Side-chain edits in a minibinder against integrase

The binder covers a surface of integrase made up of a helical face with exposed hydrophobic side chains, an acidic rim, and an aromatic patch on a neighbouring stretch of strand and loop. All structures and binding effects here are computed, not measured, and may be mistaken.

Target sequence: MNFVIDKLEGLHVEFSKLVSMMNYARYTTMQAVESLTIEELDYLYDKEANSIGMLLYHMAAIEFYYQIHTFEDREPTEAELERWLPGIELGDLGREKIKGNAIEFYINTLQEVRSKTIETFQSLPDEWLFKTTDFWYDKPANNYFKWFHVFEDEINHRGQIRLIKKMQKAHAVK

Starting binder, 75 residues: GFSPEDLAEAERLLSPFLTPEQLAQVPHGAKQYRTDKGKPWLKVPSPDYPHFHFIQLDMSDEDAERLAELLRKNR

At the start, binder W41 and F54 lie against target L81 and L85, while binder residues 35 to 37 and K43 meet the rim at target E75 to E78. Binder Q25, H28, S46 and H51 reach the aromatic patch at target W136 and Y137. Each variant edits the template, meaning the best binder so far.

Variant 1. F to W at position 54 is predicted to bind worse. In the template, this third-strand phenylalanine sits among target Y65, P76, L81, L85 and I88, with its backbone hydrogen-bonded to E89. The variant cannot be placed reliably, but the larger indole may overfill the pocket.

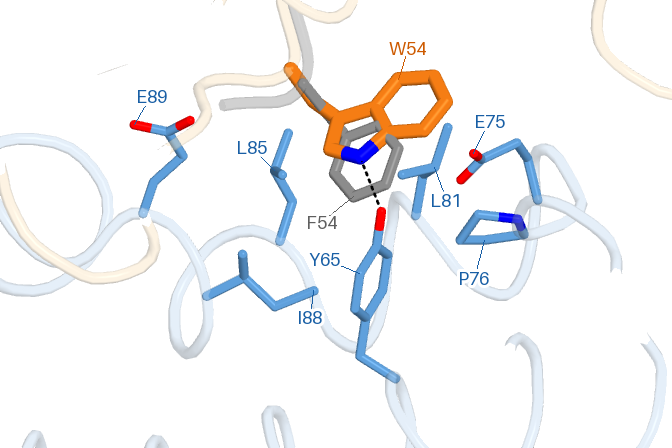
F to W at position 54, with the old side chain gray, the new one orange, and target residues including Y65, L81, L85 and I88 blue. Throughout, dashed lines are the polar contacts of just the one model drawn; only those that persist from model to model count as bonds in the text.

Variant 2. T to W at position 35 has a strongly negative predicted effect. The first-strand threonine touches target T77 and E78 and hydrogen-bonds to E78. No dependable pose emerges with tryptophan, which lacks the hydroxyl and probably crowds the rim.

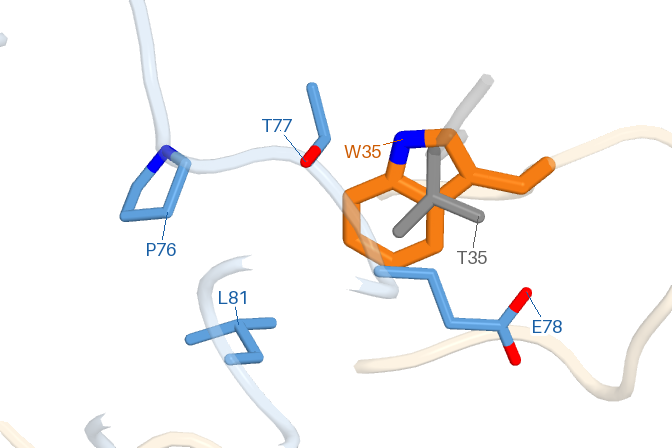
T to W at position 35, beside target P76, T77, E78 and L81.

Variant 3. With K to N at position 43 and S to W at position 46, predicted binding is far worse. K43, on the second strand, makes a salt bridge with target E75 and a hydrogen bond to Y65; the loop backbone at binder S46 bonds to target Y137. The new placement is uncertain, and either lost charge or added bulk could be responsible.

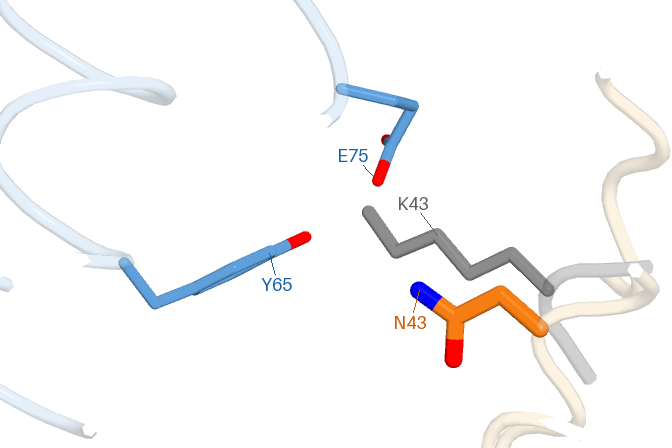
K to N at position 43, with target Y65 and E75.

Variant 4. H to Y at position 28 leaves predicted binding about the same. Either ring in this loop rests on target Y137, so tyrosine seems to add nothing. The template keeps histidine.

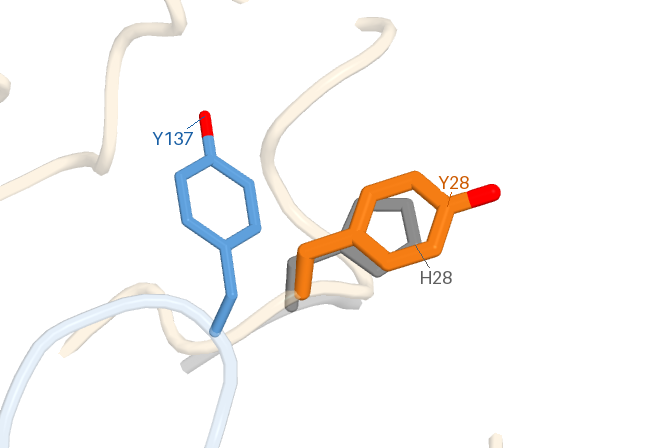
H to Y at position 28, next to target Y137.

Variant 5. For D to K at position 36, the predicted effect is negative. The loop aspartate lies against target T77 and hydrogen-bonds to the backbone of E78. Lysine gives no trustworthy pose. Although its charge suits an acidic rim, its side chain cannot accept a hydrogen bond, which may matter more here.

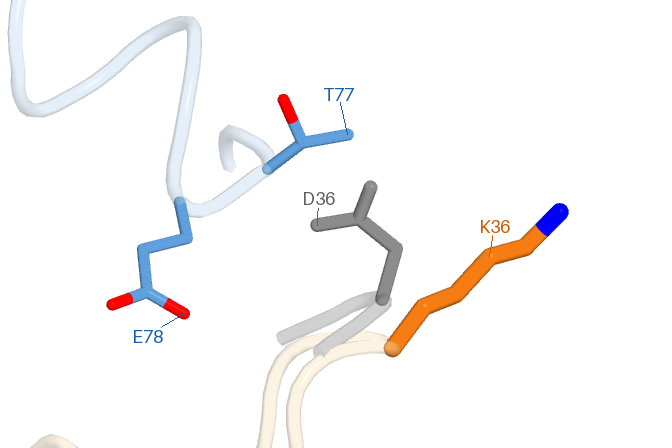
D to K at position 36, with target T77 and E78.

Variant 6. D to V at position 36, together with Q to E at position 56, is predicted to bind far worse. Valine cannot reproduce the aspartate's bond to the target E78 backbone. Q56, on the third strand, has no regular target partner, but glutamate adds negative charge against an acidic target. The pose is unresolved, and the two effects cannot be separated.

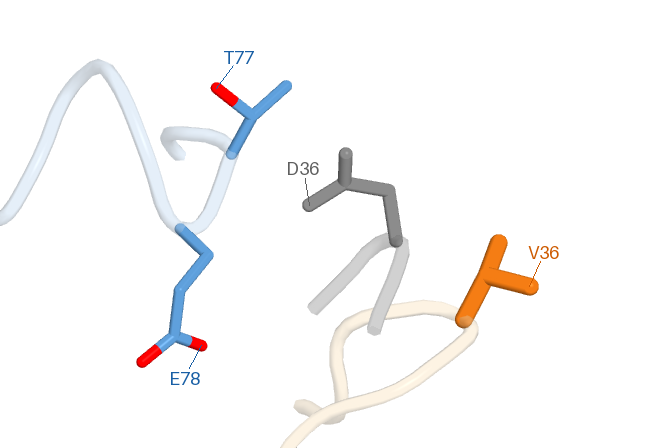
D to V at position 36, overlaid on the template's pose near target T77 and E78.

Variant 7. Q to N at position 25 and K to L at position 31 have a negative predicted effect. Q25, in the second helix, hydrogen-bonds to target Y137, while binder K31, on the first strand, makes no lasting contact. The shorter amide may fall short of its partner, but the pose is unreliable and either edit could matter.

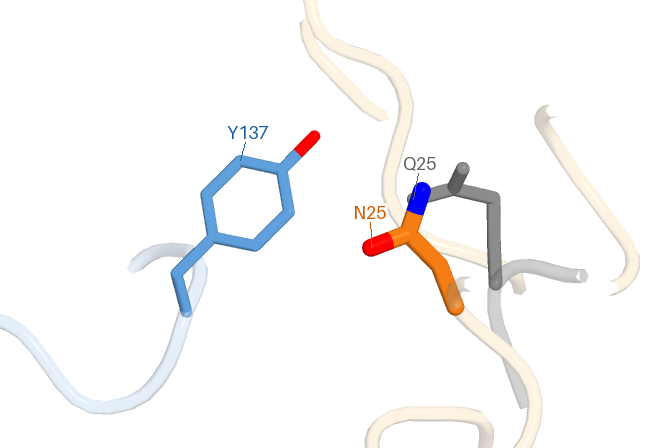
Q to N at position 25, with target Y137.

Variant 8. Q to L at position 32 is predicted to be roughly neutral. Neither side chain at this first-strand position engages the target consistently, which probably explains the indifference. The edit is not kept.

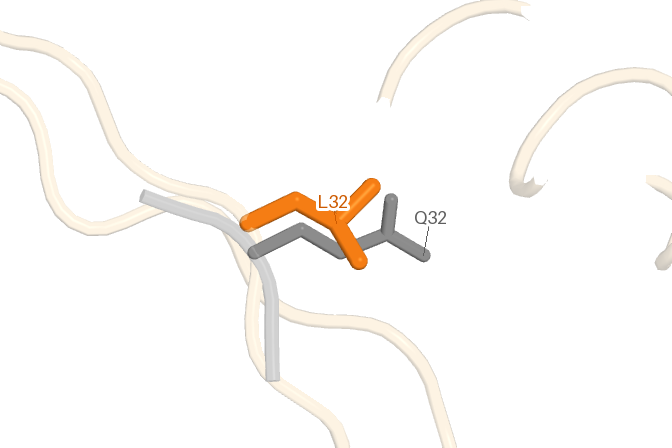
Q to L at position 32, with no target residue near enough to draw.

Variant 9. K to Y at position 37 worsens predicted binding. The loop lysine leans on target E78, and tyrosine removes a positive charge beside that acid. This is a plausible cause, though the variant's own contacts cannot be established.

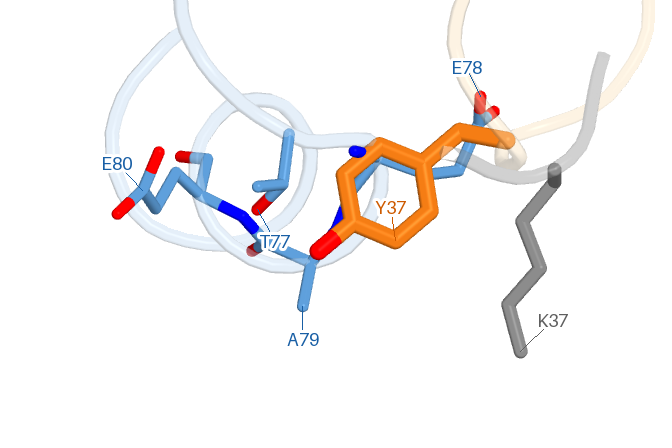
K to Y at position 37, overlaid on the template's pose beside target T77, E78, A79 and E80.

Variant 10. H to Y at position 51 has a strongly positive predicted effect. The histidine rests on target W136, whereas tyrosine only grazes it, so this contact does not explain the gain. Nearby, binder S46 and Y49 gain backbone hydrogen bonds to target W136, and binder P50 meets target F135. Binder Y49 lets go of target H58 and D153. The benefit may come from reseating the whole loop, and this variant becomes the template.

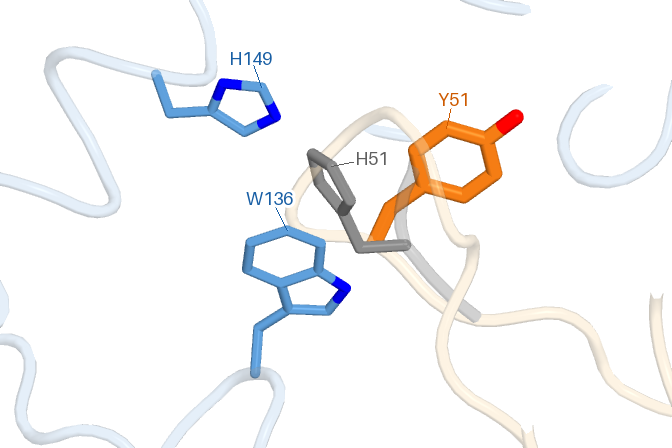
H to Y at position 51, with target W136 and H149.

Variant 11. W to L at position 41 is predicted to bind worse. The second-strand tryptophan spans target L81 and L85 and, in this template, hydrogen-bonds to E78. Leucine retains only L81, suggesting that the indole's breadth and its NH group are useful.

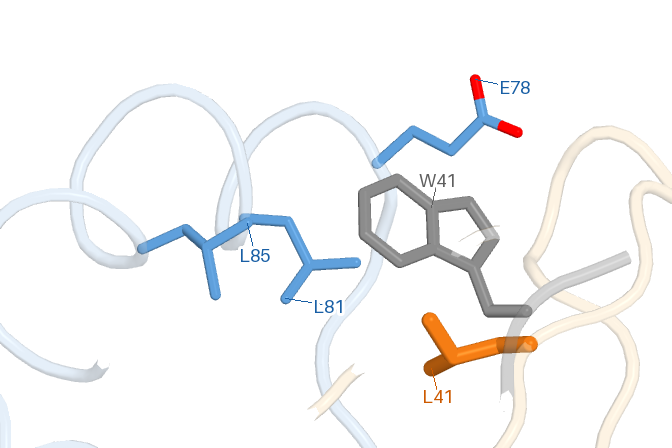
W to L at position 41, against target E78, L81 and L85.

Variant 12. Y to G at position 49, together with Q to K at position 56, is predicted to bind better. Glycine preserves the loop's backbone bond to target W136, and position 56 still has no steady partner. Binder Y33 gains a hydrogen bond to the target P76 backbone, and binder K39 reaches target E78. A more flexible loop or added positive charge could help, but neither edit is tested alone. Both pass into the template.

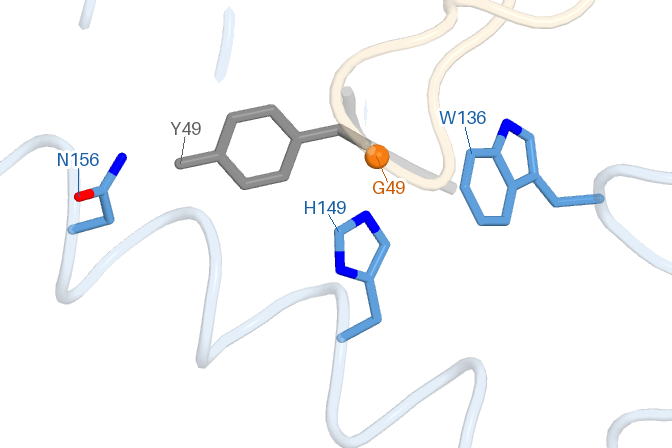
Y to G at position 49, with target W136, H149 and N156.

Variant 13. For Y to N at position 51, the predicted effect is negative. In the current template, Y51 lies against target H149 and D153 and hydrogen-bonds to D153. Asparagine offers just a bond to H149. Binder S46 also loses its bond to target W136, although other contacts form on the aromatic patch. Tyrosine's reach and ring surface appear to suit this site better.

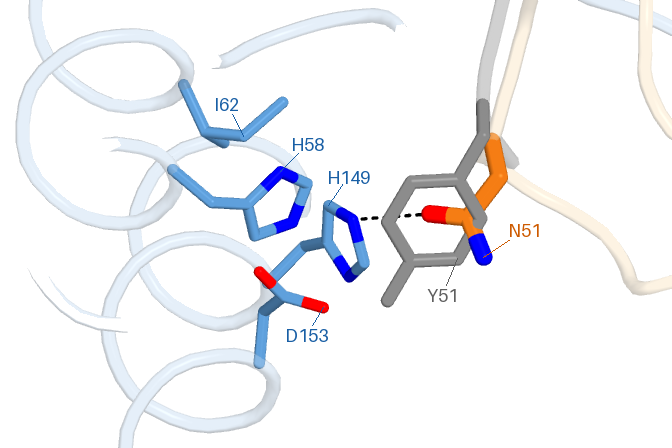
Y to N at position 51, among target H58, I62, H149 and D153.

Variant 14. F to I at position 52 makes predicted binding worse. This third-strand phenylalanine, originally against target Y65 and I88, now rests on F135 and W136. Isoleucine leaves those rings and merely brushes target I88 and E89, and the bond from binder Y33 to target P76 disappears. Lost aromatic packing is the likely cost.

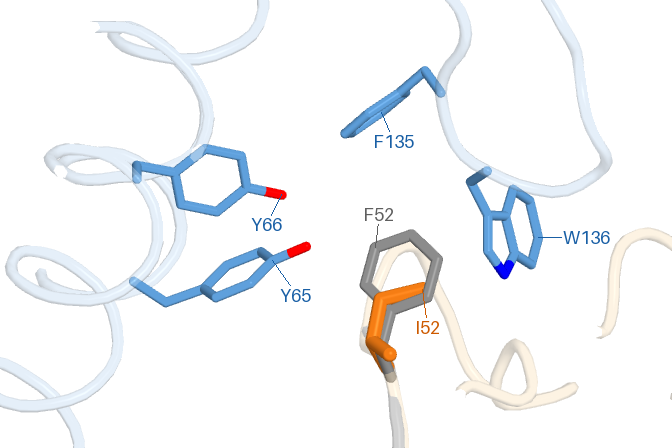
F to I at position 52, with target Y65, Y66, F135 and W136.

Variant 15. F to S at position 54 has a negative predicted effect. Serine keeps the backbone bond to target E89 but gives up the packing on Y65, P76, L81, L85 and I88. Binder Y33, P50 and Y51 also lose contacts. Taken with variant 1, this suggests a pocket that needs filling and is about the size of a phenyl ring.

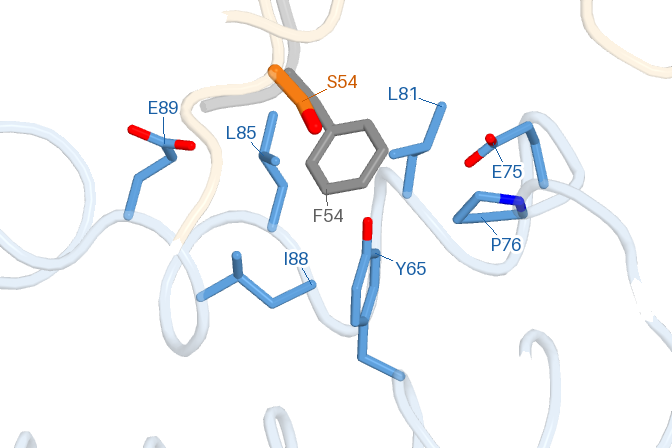
F to S at position 54, surrounded by target Y65, P76, L81, L85, I88 and E89.

Variant 16. P to L at position 50 is predicted to bind far worse. The loop proline nestles against target F135, W136 and H149; leucine retains only the packing and backbone bond with H149. Binder Y51 and F52 find new partners, while binder Q25 and P45 lose target Y137. Proline's rigid ring probably shapes the loop to fit the aromatic patch.

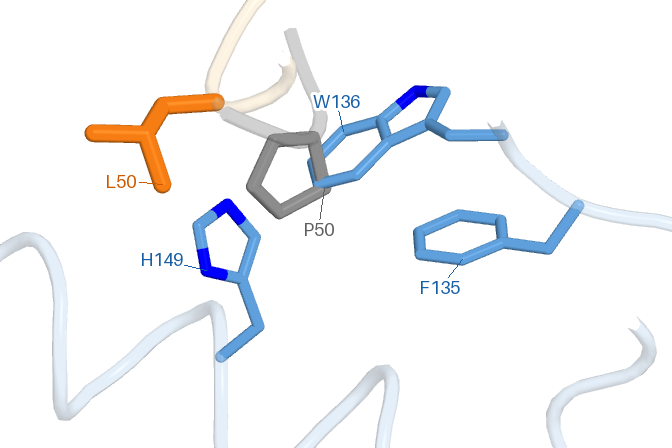
P to L at position 50, with target F135, W136 and H149.

Variant 17. With G to D at position 29 and R to K at position 75, the predicted effect is negative. The loop glycine skims target D138, whereas aspartate settles on Y137, which binder Q25 and H28 no longer contact. Position 75 has no stable contact either way. Displacement of those neighbours or repulsion from target D138 may be responsible, though the edits are not separated.

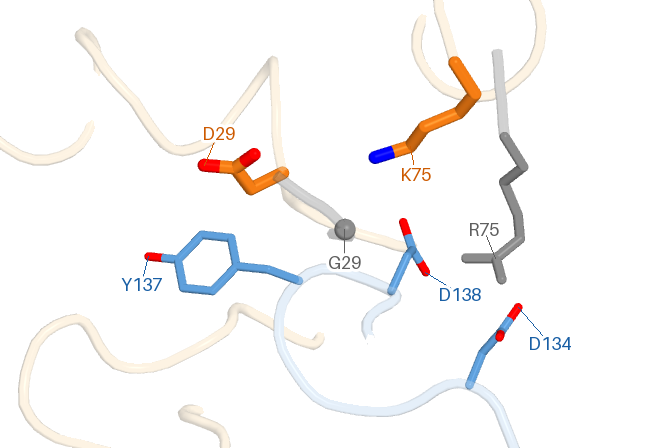
G to D at position 29 and R to K at position 75, with target D134, Y137 and D138.

The best design is variant 12, which carries H to Y at position 51, Y to G at position 49 and Q to K at position 56. It is predicted to bind far better than the start, and its interface is modelled with confidence.

Final sequence: GFSPEDLAEAERLLSPFLTPEQLAQVPHGAKQYRTDKGKPWLKVPSPDGPYFHFIKLDMSDEDAERLAELLRKNR

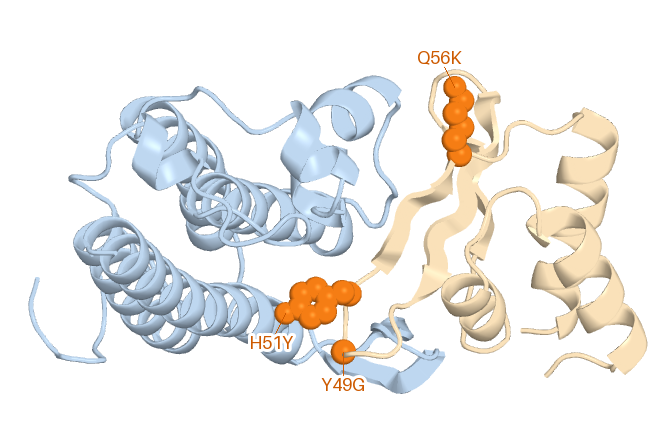
The whole final complex, with the target pale blue, the binder pale orange, and side chains that differ from the start as orange spheres.

Against this target, the predictions favor large hydrophobic side chains that fit the helical face: phenylalanine at binder position 54 and tryptophan at 41. Around target F135, W136, H149 and D153, they favor a rigid proline at binder position 50, tyrosine at 51 and an aromatic ring at 52. Position 49 bonds through its backbone and can be glycine.

Along the acidic rim, the predictions favor keeping the binder's small hydroxyl at 35, hydrogen-bond acceptor at 36 and lysine at 37. Binder K43, Q25 and G29 also look worth keeping, though that evidence comes from paired edits. The changes to avoid are tryptophan at 35 or 54, smaller side chains at 41, 51, 52 or 54, leucine in place of the loop proline, and positive charge added at the expense of an existing hydrogen bond.